# A minibinder on the helical face of an HPt domain

The surface this binder covers is built mostly from helices, with leucines, alanines and a phenylalanine bordered by charged side chains. It belongs to a histidine-containing phosphotransfer (HPt) domain-containing protein from Inhella.

Target sequence: MSEGAMLDPQAWAELQALDPDGSQGLMQRLGEAFERTLQRLEPELEAALTGLGADTDPLRRCAHTLKSACANLAALQLAAQWQAIEQQCKEGRREGVEAQVAQARLALKALQDTLRSRA

The starting design, a 91-residue minibinder: SIEEILIEIFKFIENEEDVKEFARILFAFFRYYDLDDVGGGDEEEEEEWESDVWKVLADMLIEYLEEDRIERARKVLKYLIRILRRLMEED

Predicted starting complex, target first:
């Protein structure tokens, strides 16, 4: 996954500047919070995809939470991907949603790896 | 826009008490945003659906204030304002 696809360079620089010497453990704490969020959402996301044909709202809720988490991590492009999924679910449109989710999930993994490398 | 209003207010907060009050307002917006998708009736369940990520930033803000590092706390607030505006624009 390319750097520019997921992180906003300016927001990312601002985030890192909040704890520039690492003395507050910011990147480690953010990574741990992100992993907890993903672990909590994983079963909900799988259930949402299984039930997608009957109801888009469970996926909408997962996408909403992931949009918020990604935005706070300066992953503004990834947050936009989850927003697009959220919007499609709000409108009840299912076309291509599973592929969009699969792509966005790969980007979540890349974001996890980035946070671990900076911890 | 909301970001412009918050930035203008932010220019006039300098003491620890004003920083804390402004932070409380920002955190209310983040909590409200996280809960938007579930309605208003299930607040206890809604805490389990909230993202924990912004709360790390909230904790760090509090730690900077406890250490009397006001300028660092202000930088955290500025970052949070940027992110909040981005989230509110998507709605």
């Amino acid at each position: 996954m390319s750097e520019g696809a997921m992180l906003d360079p300016q927001a990312w620089a601002e985030l890192q500047a909040l704890d520039p010497d690492g003395s507050q453990g910011l990147m480690q704490r953010l990574g741990e919070a992100f992993e907890r969020t993903l672990q909590r959402l994983e079963p909900e996301l799988e259930a949402a995809l299984t039930g997608l044909g009957a109801d888009t709202d469970p996926l909408r809720r997962c996408a909403h939470t992931l949009k918020s988490a990604c935005a706070n991590l300066a992953a503004l492009q990834l947050a936009a991907q989850w927003q697009a999924i959220e919007q499609q679910c709000k409108e009840g449109r299912r076309e291509g949603v599973e592929a969009q989710v699969a792509q966005a999930r790969l980007a979540l993994k890349a974001l996890q790896d980035t946070l671990r490398s900076r911890a | 826009s909301i970001e412009e209003i918050l930035i203008e207010i932010f220019k006039f907060i300098e003491n620890e008490e004003d920083v804390k009050e402004f932070a409380r307002i920002l955190f209310a917006f983040f909590r409200y945003y996280d809960l938007d998708d579930v309605g208003g009736g299930d607040e206890e369940e809604e805490e389990e659906w909230e993202s924990d990520v912004w709360k790390v930033l909230a904790d760090m803000l509090i730690e900077y204030l406890e250490e009397d590092r006001i300028e660092r706390a202000r930088k955290v607030l500025k970052y949070l304002i940027r992110i909040l505006r981005r989230l509110m624009e998507e709605d």

Binder helices 4 and 5 lie over the target's Leu18, Leu30, Phe34 and Asn72, helix 3 reaches target Arg40 and Glu44, and Tyr33 of helix 2 rests against target His64, Lys67 and Ser68. All structures and outcomes here come from computation, not experiment.

Each candidate mutates the working design, the best binder so far, and is compared with it. Mutations are carried forward only where stated.

## I83L/L87M

In binder helix 5, Ile83 contacts target Ala71 and Asn72, and Leu87 contacts Lys67, Ser68 and Ala71. Were the binder to take on I83L/L87M, the predicted result would be a large loss of binding. Leu83 keeps only Asn72, and Met87 merely grazes Ser68. Uncovering Ala71 may be the cost, though neither mutation can be blamed individually.

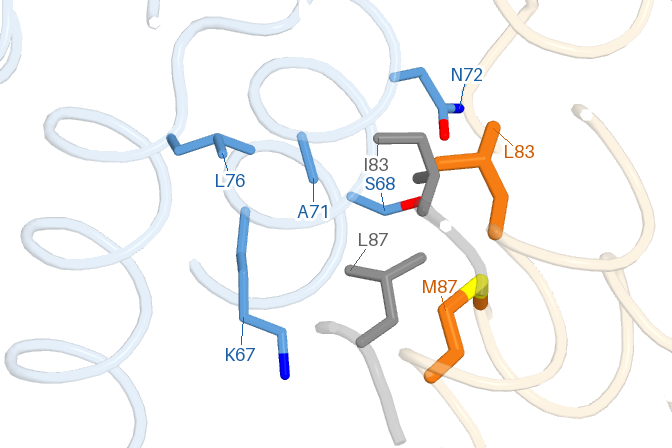
I83L/L87M near target Lys67, Ser68, Ala71 and Asn72, with old side chains gray, new ones orange and target residues blue. The close-ups each come from a single predicted structure, whose polar contacts are dashed; the discussion ignores those that don't recur across predictions.

## D42K

Binder Asp42 sits in a loop without lasting target contact. For D42K, computed binding is essentially unaltered. Lysine finds no partner either, which probably explains why the charge reversal matters so little. The working design keeps Asp42.

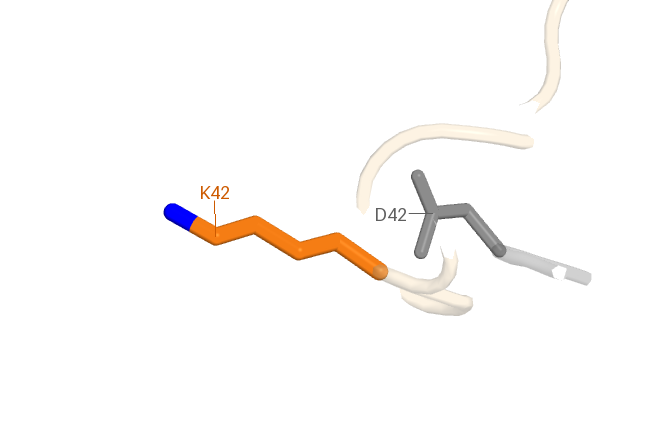
D42K, with no target residue close enough to draw.

## F30L

Next comes F30L, in helix 2, where the binder's phenylalanine just brushes target Asn72. Predicted binding is diminished. Leucine makes no stable contact, and binder Tyr33 loses its hold on target His64. The larger ring may help support this helix.

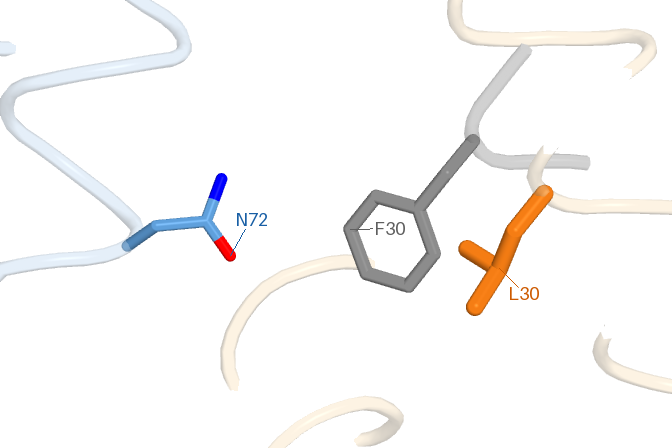
F30L beside target Asn72.

## V56I

Val56, in binder helix 4, lies against target Arg29 and Leu30. After V56I, modelled binding deteriorates. Isoleucine touches the same residues, but the binder shifts, bringing its Trp49 onto target Ala33 and Phe34 and pulling Tyr33 off His64. There seems to be little room for an extra carbon.

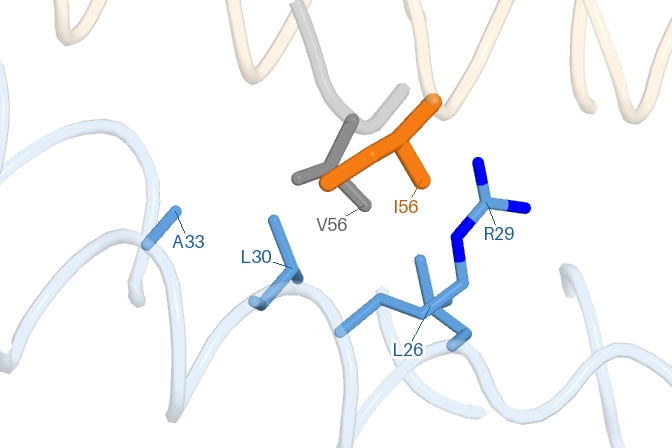
V56I among target Leu26, Arg29, Leu30 and Ala33.

## V53I

Binder Val53, also in helix 4, nestles among target Phe34, Ala69, Asn72 and Leu73. With V53I, the expected result is a loss of binding. Isoleucine adds target Ala33, but salt bridges from binder Asp52 to Arg40 and binder Arg82 to Asp8 disappear. In this setting, the extra packing may come at the expense of those charge pairs.

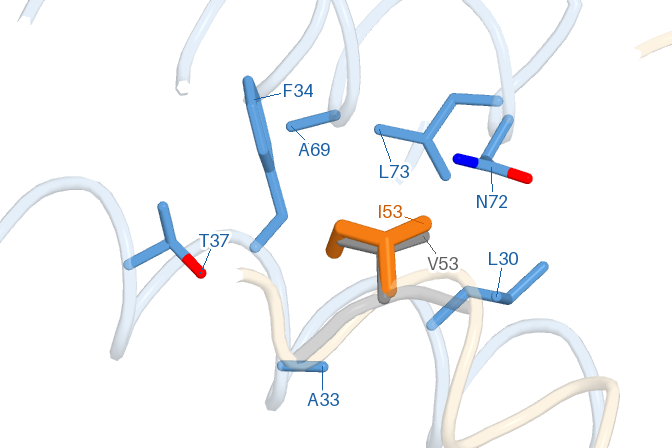
V53I among target Ala33, Phe34, Ala69, Asn72 and Leu73.

## W54Y

Binder Trp54 makes only glancing contact with target Asn72. Computed binding for W54Y is weaker. Tyrosine touches Asn72 just as lightly, while binder Tyr33 loses contacts with target His64 and Lys67. The local contacts do not explain the outcome.

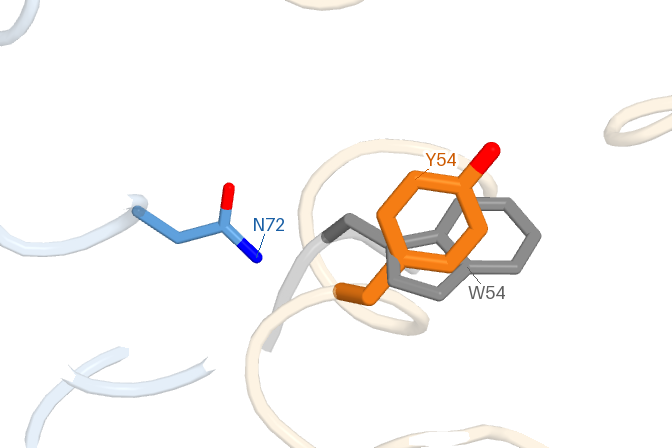
W54Y beside target Asn72.

## E48D

E48D shortens a helix 3 residue that makes a backbone hydrogen bond to target Arg40. Predicted binding is reduced. Aspartate scarcely reaches Arg40, and the bond is gone. Its poorer fit to a helix could be unsettling the backbone.

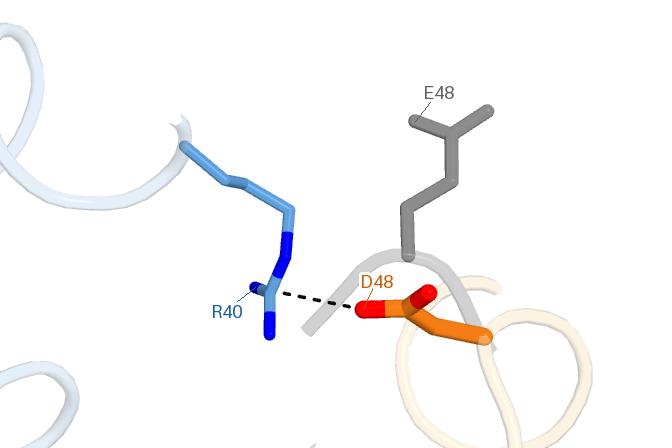
E48D beside target Arg40.

## Y79W

Tyr79, in binder helix 5, packs against target Ala11, Glu14, Leu15 and Leu18 and hydrogen-bonds to the backbone of Asn72 and Ala74. After Y79W, modelled binding deteriorates sharply. Tryptophan retains the packing and touches Ala74, but the hydrogen bonds vanish. The site appears to need tyrosine's hydroxyl as well as a ring.

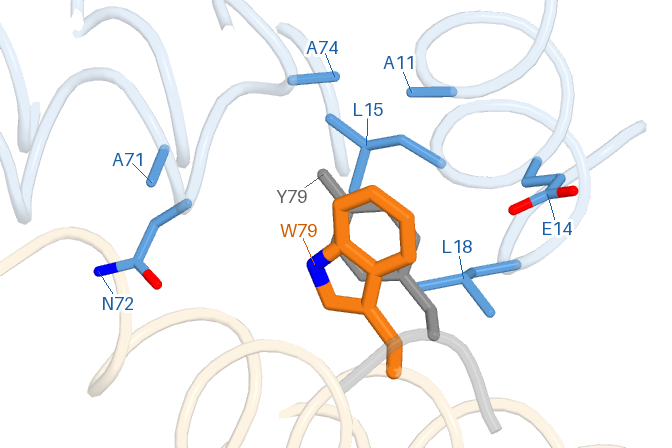
Y79W among target Ala11, Glu14, Leu15, Leu18, Asn72 and Ala74.

## K75F/R82Y

Binder Lys75 skims target Leu18, while Arg82 forms salt bridges with Asp8 and Glu14 and leans on Gln10 and Ala11. Making K75F/R82Y would lower predicted binding. Phe75 gains nothing, and Tyr82 hydrogen-bonds to Asp8 but leaves Glu14. Losing a positive charge beside these acids is a plausible cause, although it is not isolated.

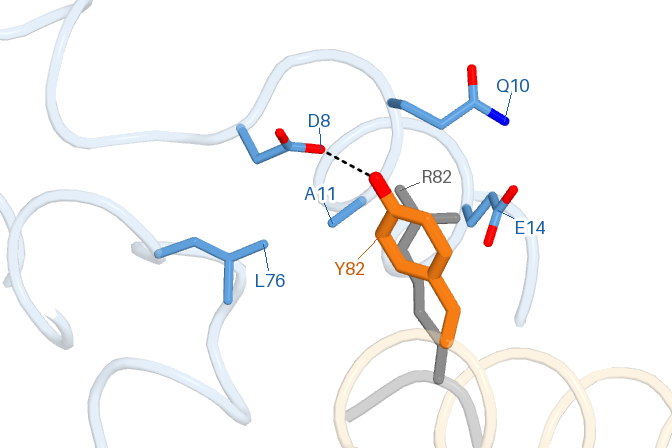
R82Y near target Asp8, Gln10, Ala11 and Glu14.

## Y79V

Y79V replaces the binder tyrosine that spans target Leu15, Leu18 and the backbone around Asn72. Computed binding is much weaker. Valine reaches only Leu18, and the binder moves. Like tryptophan, it loses the hydrogen bonds, and it also gives up most of the packing.

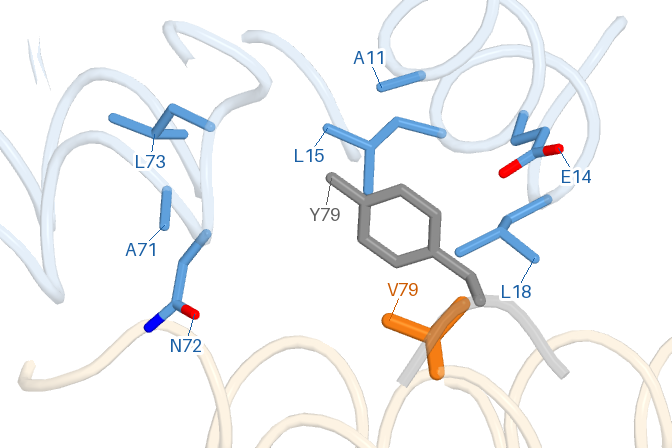
Y79V near target Ala11, Glu14, Leu15, Leu18 and Asn72.

## S51A

S51A affects the loop before binder helix 4, where serine touches target Ala69. Predicted binding is greatly diminished. Alanine has no persistent contact, and the binder repositions, with its Trp49 now on target Ala33, Phe34 and Ala69. Serine often caps the start of a helix, so its hydroxyl may be shaping the binder itself.

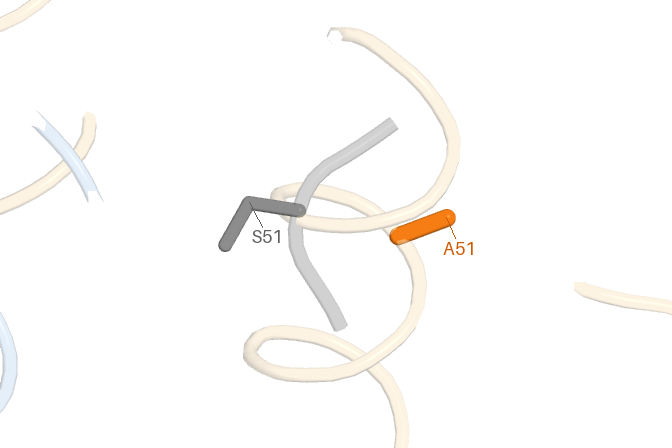
S51A, with the old binder laid onto the new pose and no target residue close enough to draw.

## E63R/L87Y

Binder Glu63 pairs with target Arg29, and Leu87 covers Lys67, Ser68 and Ala71. After E63R/L87Y, modelled binding falls steeply. Arg63 puts a like charge beside Arg29, which now pairs with binder Asp59, and Tyr87 loses Ser68. Either repulsion or the bulkier ring could be responsible.

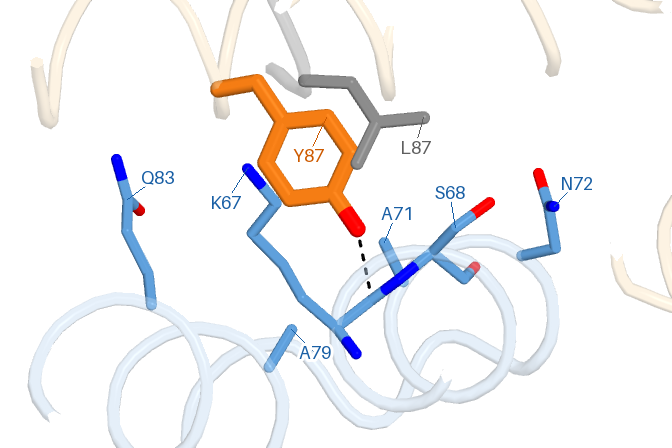
L87Y near target Lys67, Ser68 and Ala71.

## Y33D/V56I

Binder Tyr33 packs against target His64, Lys67 and Ser68, hydrogen-bonding to the first two; Val56 touches Arg29 and Leu30. With Y33D/V56I, the expected result is a loss of binding. Asp33 holds no contact, Ile56 keeps valine's partners, and the binder shifts. V56I alone also brings a shift and a predicted loss, so the share due to Y33D is unclear.

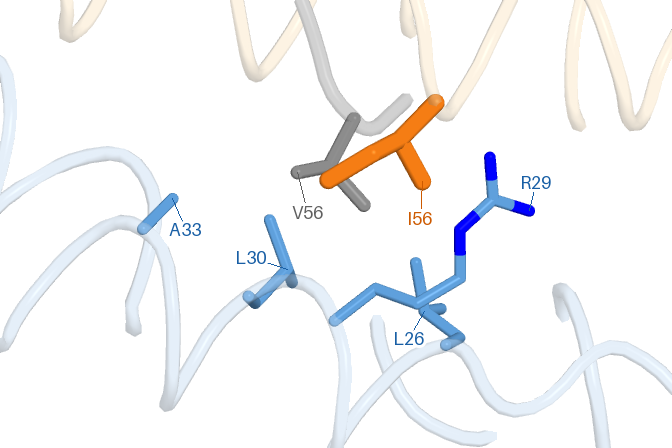
V56I against target Leu26, Arg29, Leu30 and Ala33.

## S51V/R82K

Binder Ser51 touches target Ala69, and Arg82 bridges Asp8 and Glu14. Computed binding for S51V/R82K is far weaker. The binder sits differently, Val51 makes a backbone hydrogen bond to target Thr37, and Lys82 retains only Glu14. The resemblance to S51A again suggests a role for the hydroxyl, though lysine may contribute.

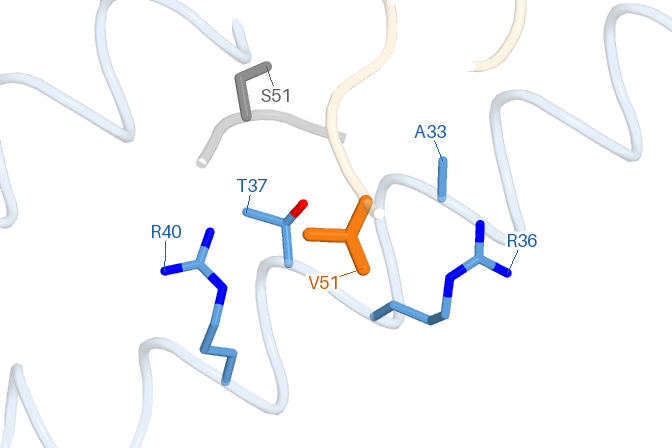
S51V near target Ala33, Arg36, Thr37 and Arg40, with the old binder laid onto the new pose.

## E48R

E48R reverses the charge of the binder glutamate whose backbone bonds to target Arg40. Predicted binding is enhanced. Arginine preserves that bond, packs against target Glu44 and forms a salt bridge with it. A long, positive side chain apparently reaches a partner that neither acid can use. E48R enters the working design.

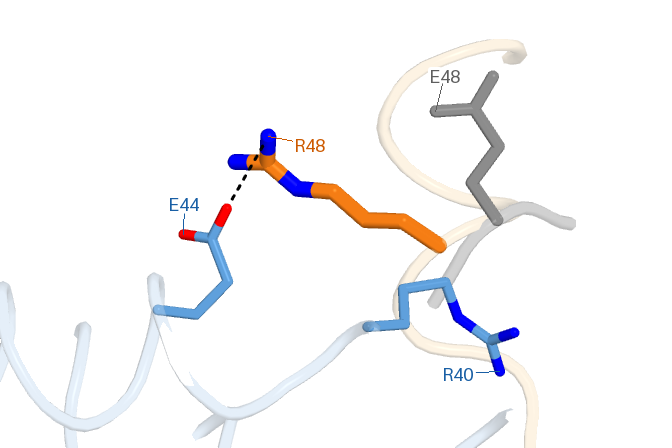
E48R beside target Arg40 and Glu44.

## Y33L/L80Y

Binder Tyr33 rests on target His64, Lys67 and Ser68, while Leu80 only brushes Asn72. After Y33L/L80Y, modelled binding worsens. Leu33 keeps just the backbone hydrogen bond to His64, and Tyr80 adds no real contact. Losing the ring and hydroxyl at position 33 is a likely cause, but Tyr80 cannot be ruled out.

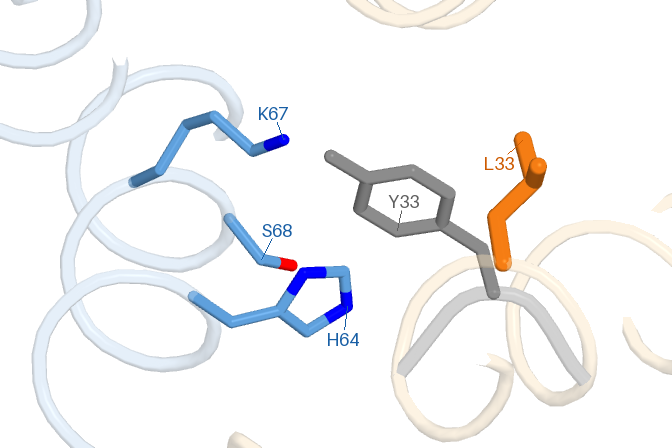
Y33L near target His64, Lys67 and Ser68.

## E50Y

Glu50, in a binder loop, makes a backbone hydrogen bond to target Arg40. Introducing E50Y would weaken predicted binding. Tyrosine gives up that bond and lies against target Ser68, while binder Arg48 comes close to Arg40. The loop seems to trade a useful attachment for an unfavorable meeting of positive charges.

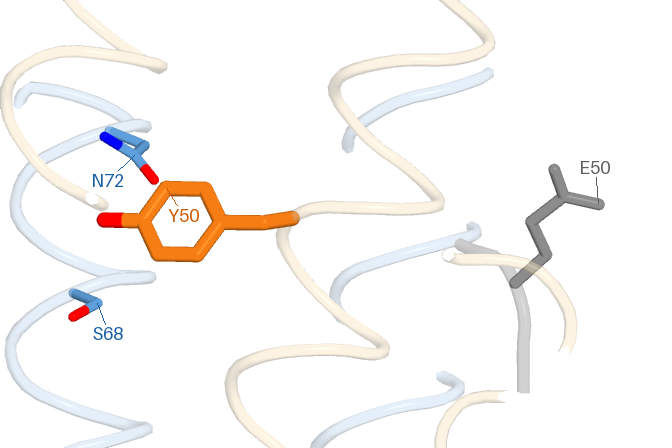
E50Y near target Ser68 and Asn72, with the old binder laid onto the new pose.

## D91Q

The binder's C-terminal Asp91 forms a salt bridge with target Lys67. For D91Q, computed binding is much weaker. Glutamine makes no lasting contact, and binder Tyr33 loses its bonds to target His64 and Lys67. The acid may help position Lys67, though that hardly explains so large an effect.

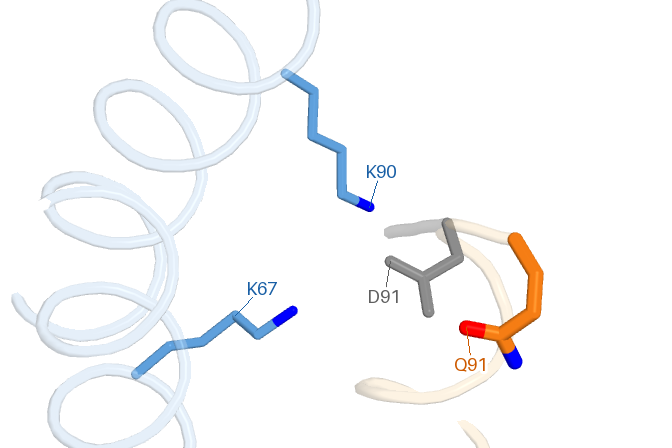
D91Q near target Lys67 and Lys90.

## D52E/V53I

Binder Asp52 pairs with target Arg36 and Arg40, touches Ala33 and makes a backbone hydrogen bond to Thr37. Val53 contacts Phe34, Ala69, Asn72 and Leu73. With D52E/V53I, predicted binding is enhanced. Glu52 keeps only the salt bridges, and Ile53 takes over Ala33. Elsewhere, binder Asp37 gains salt bridges to target Arg60 and Arg61, despite approaching Asp57, and binder Ser51 leaves Ala69.

V53I alone costs the bridge from position 52 to Arg40, so the longer glutamate may preserve it while accommodating isoleucine. However, D52E is never tested alone, and Arg48 is now present too. Both mutations join the working design.

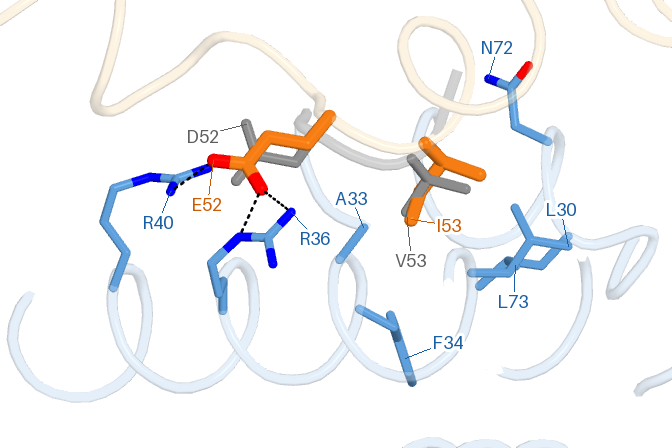
D52E/V53I near target Ala33, Phe34, Arg36, Arg40, Asn72 and Leu73.

## What this target wants

The best design overall carries E48R/D52E/V53I and is predicted to bind far better than the starting design.

Final sequence: SIEEILIEIFKFIENEEDVKEFARILFAFFRYYDLDDVGGGDEEEEERWESEIWKVLADMLIEYLEEDRIERARKVLKYLIRILRRLMEED

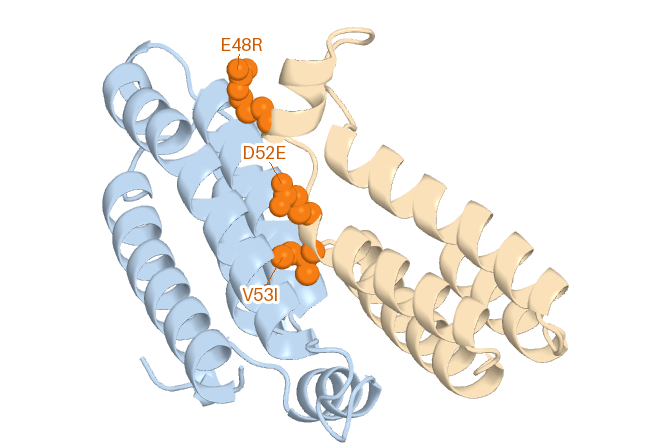
The final complex, with the target pale blue, the binder pale orange and side chains that differ from the start as orange spheres.

The predictions favor a closely fitted nonpolar center. Binder position 53 sits against target Phe34 and Leu73, with isoleucine favored only in the company of Glu52 and Arg48. Position 56 prefers valine against Leu30. Position 79 has the clearest need: a tyrosine that packs on target Leu15 and Leu18 while bonding to the backbone of Asn72 and Ala74.

Around that center, they favor complementary charges: binder Arg48 for target Glu44, and an acid at 52 for Arg36 and Arg40. Paired mutations give less certain support for binder Glu63 opposite Arg29, Arg82 opposite Glu14, Ile83 and Leu87 over Ala71, and Tyr33 against His64. That tyrosine's contacts also fade after many distant mutations, so their loss may be a symptom as much as a cause.

The models argue against adding bulk for its own sake and against replacing binder Phe30, Glu50, Ser51, Trp54 or Asp91. Several of these make little direct contact in the final complex, yet may keep their neighbors in place.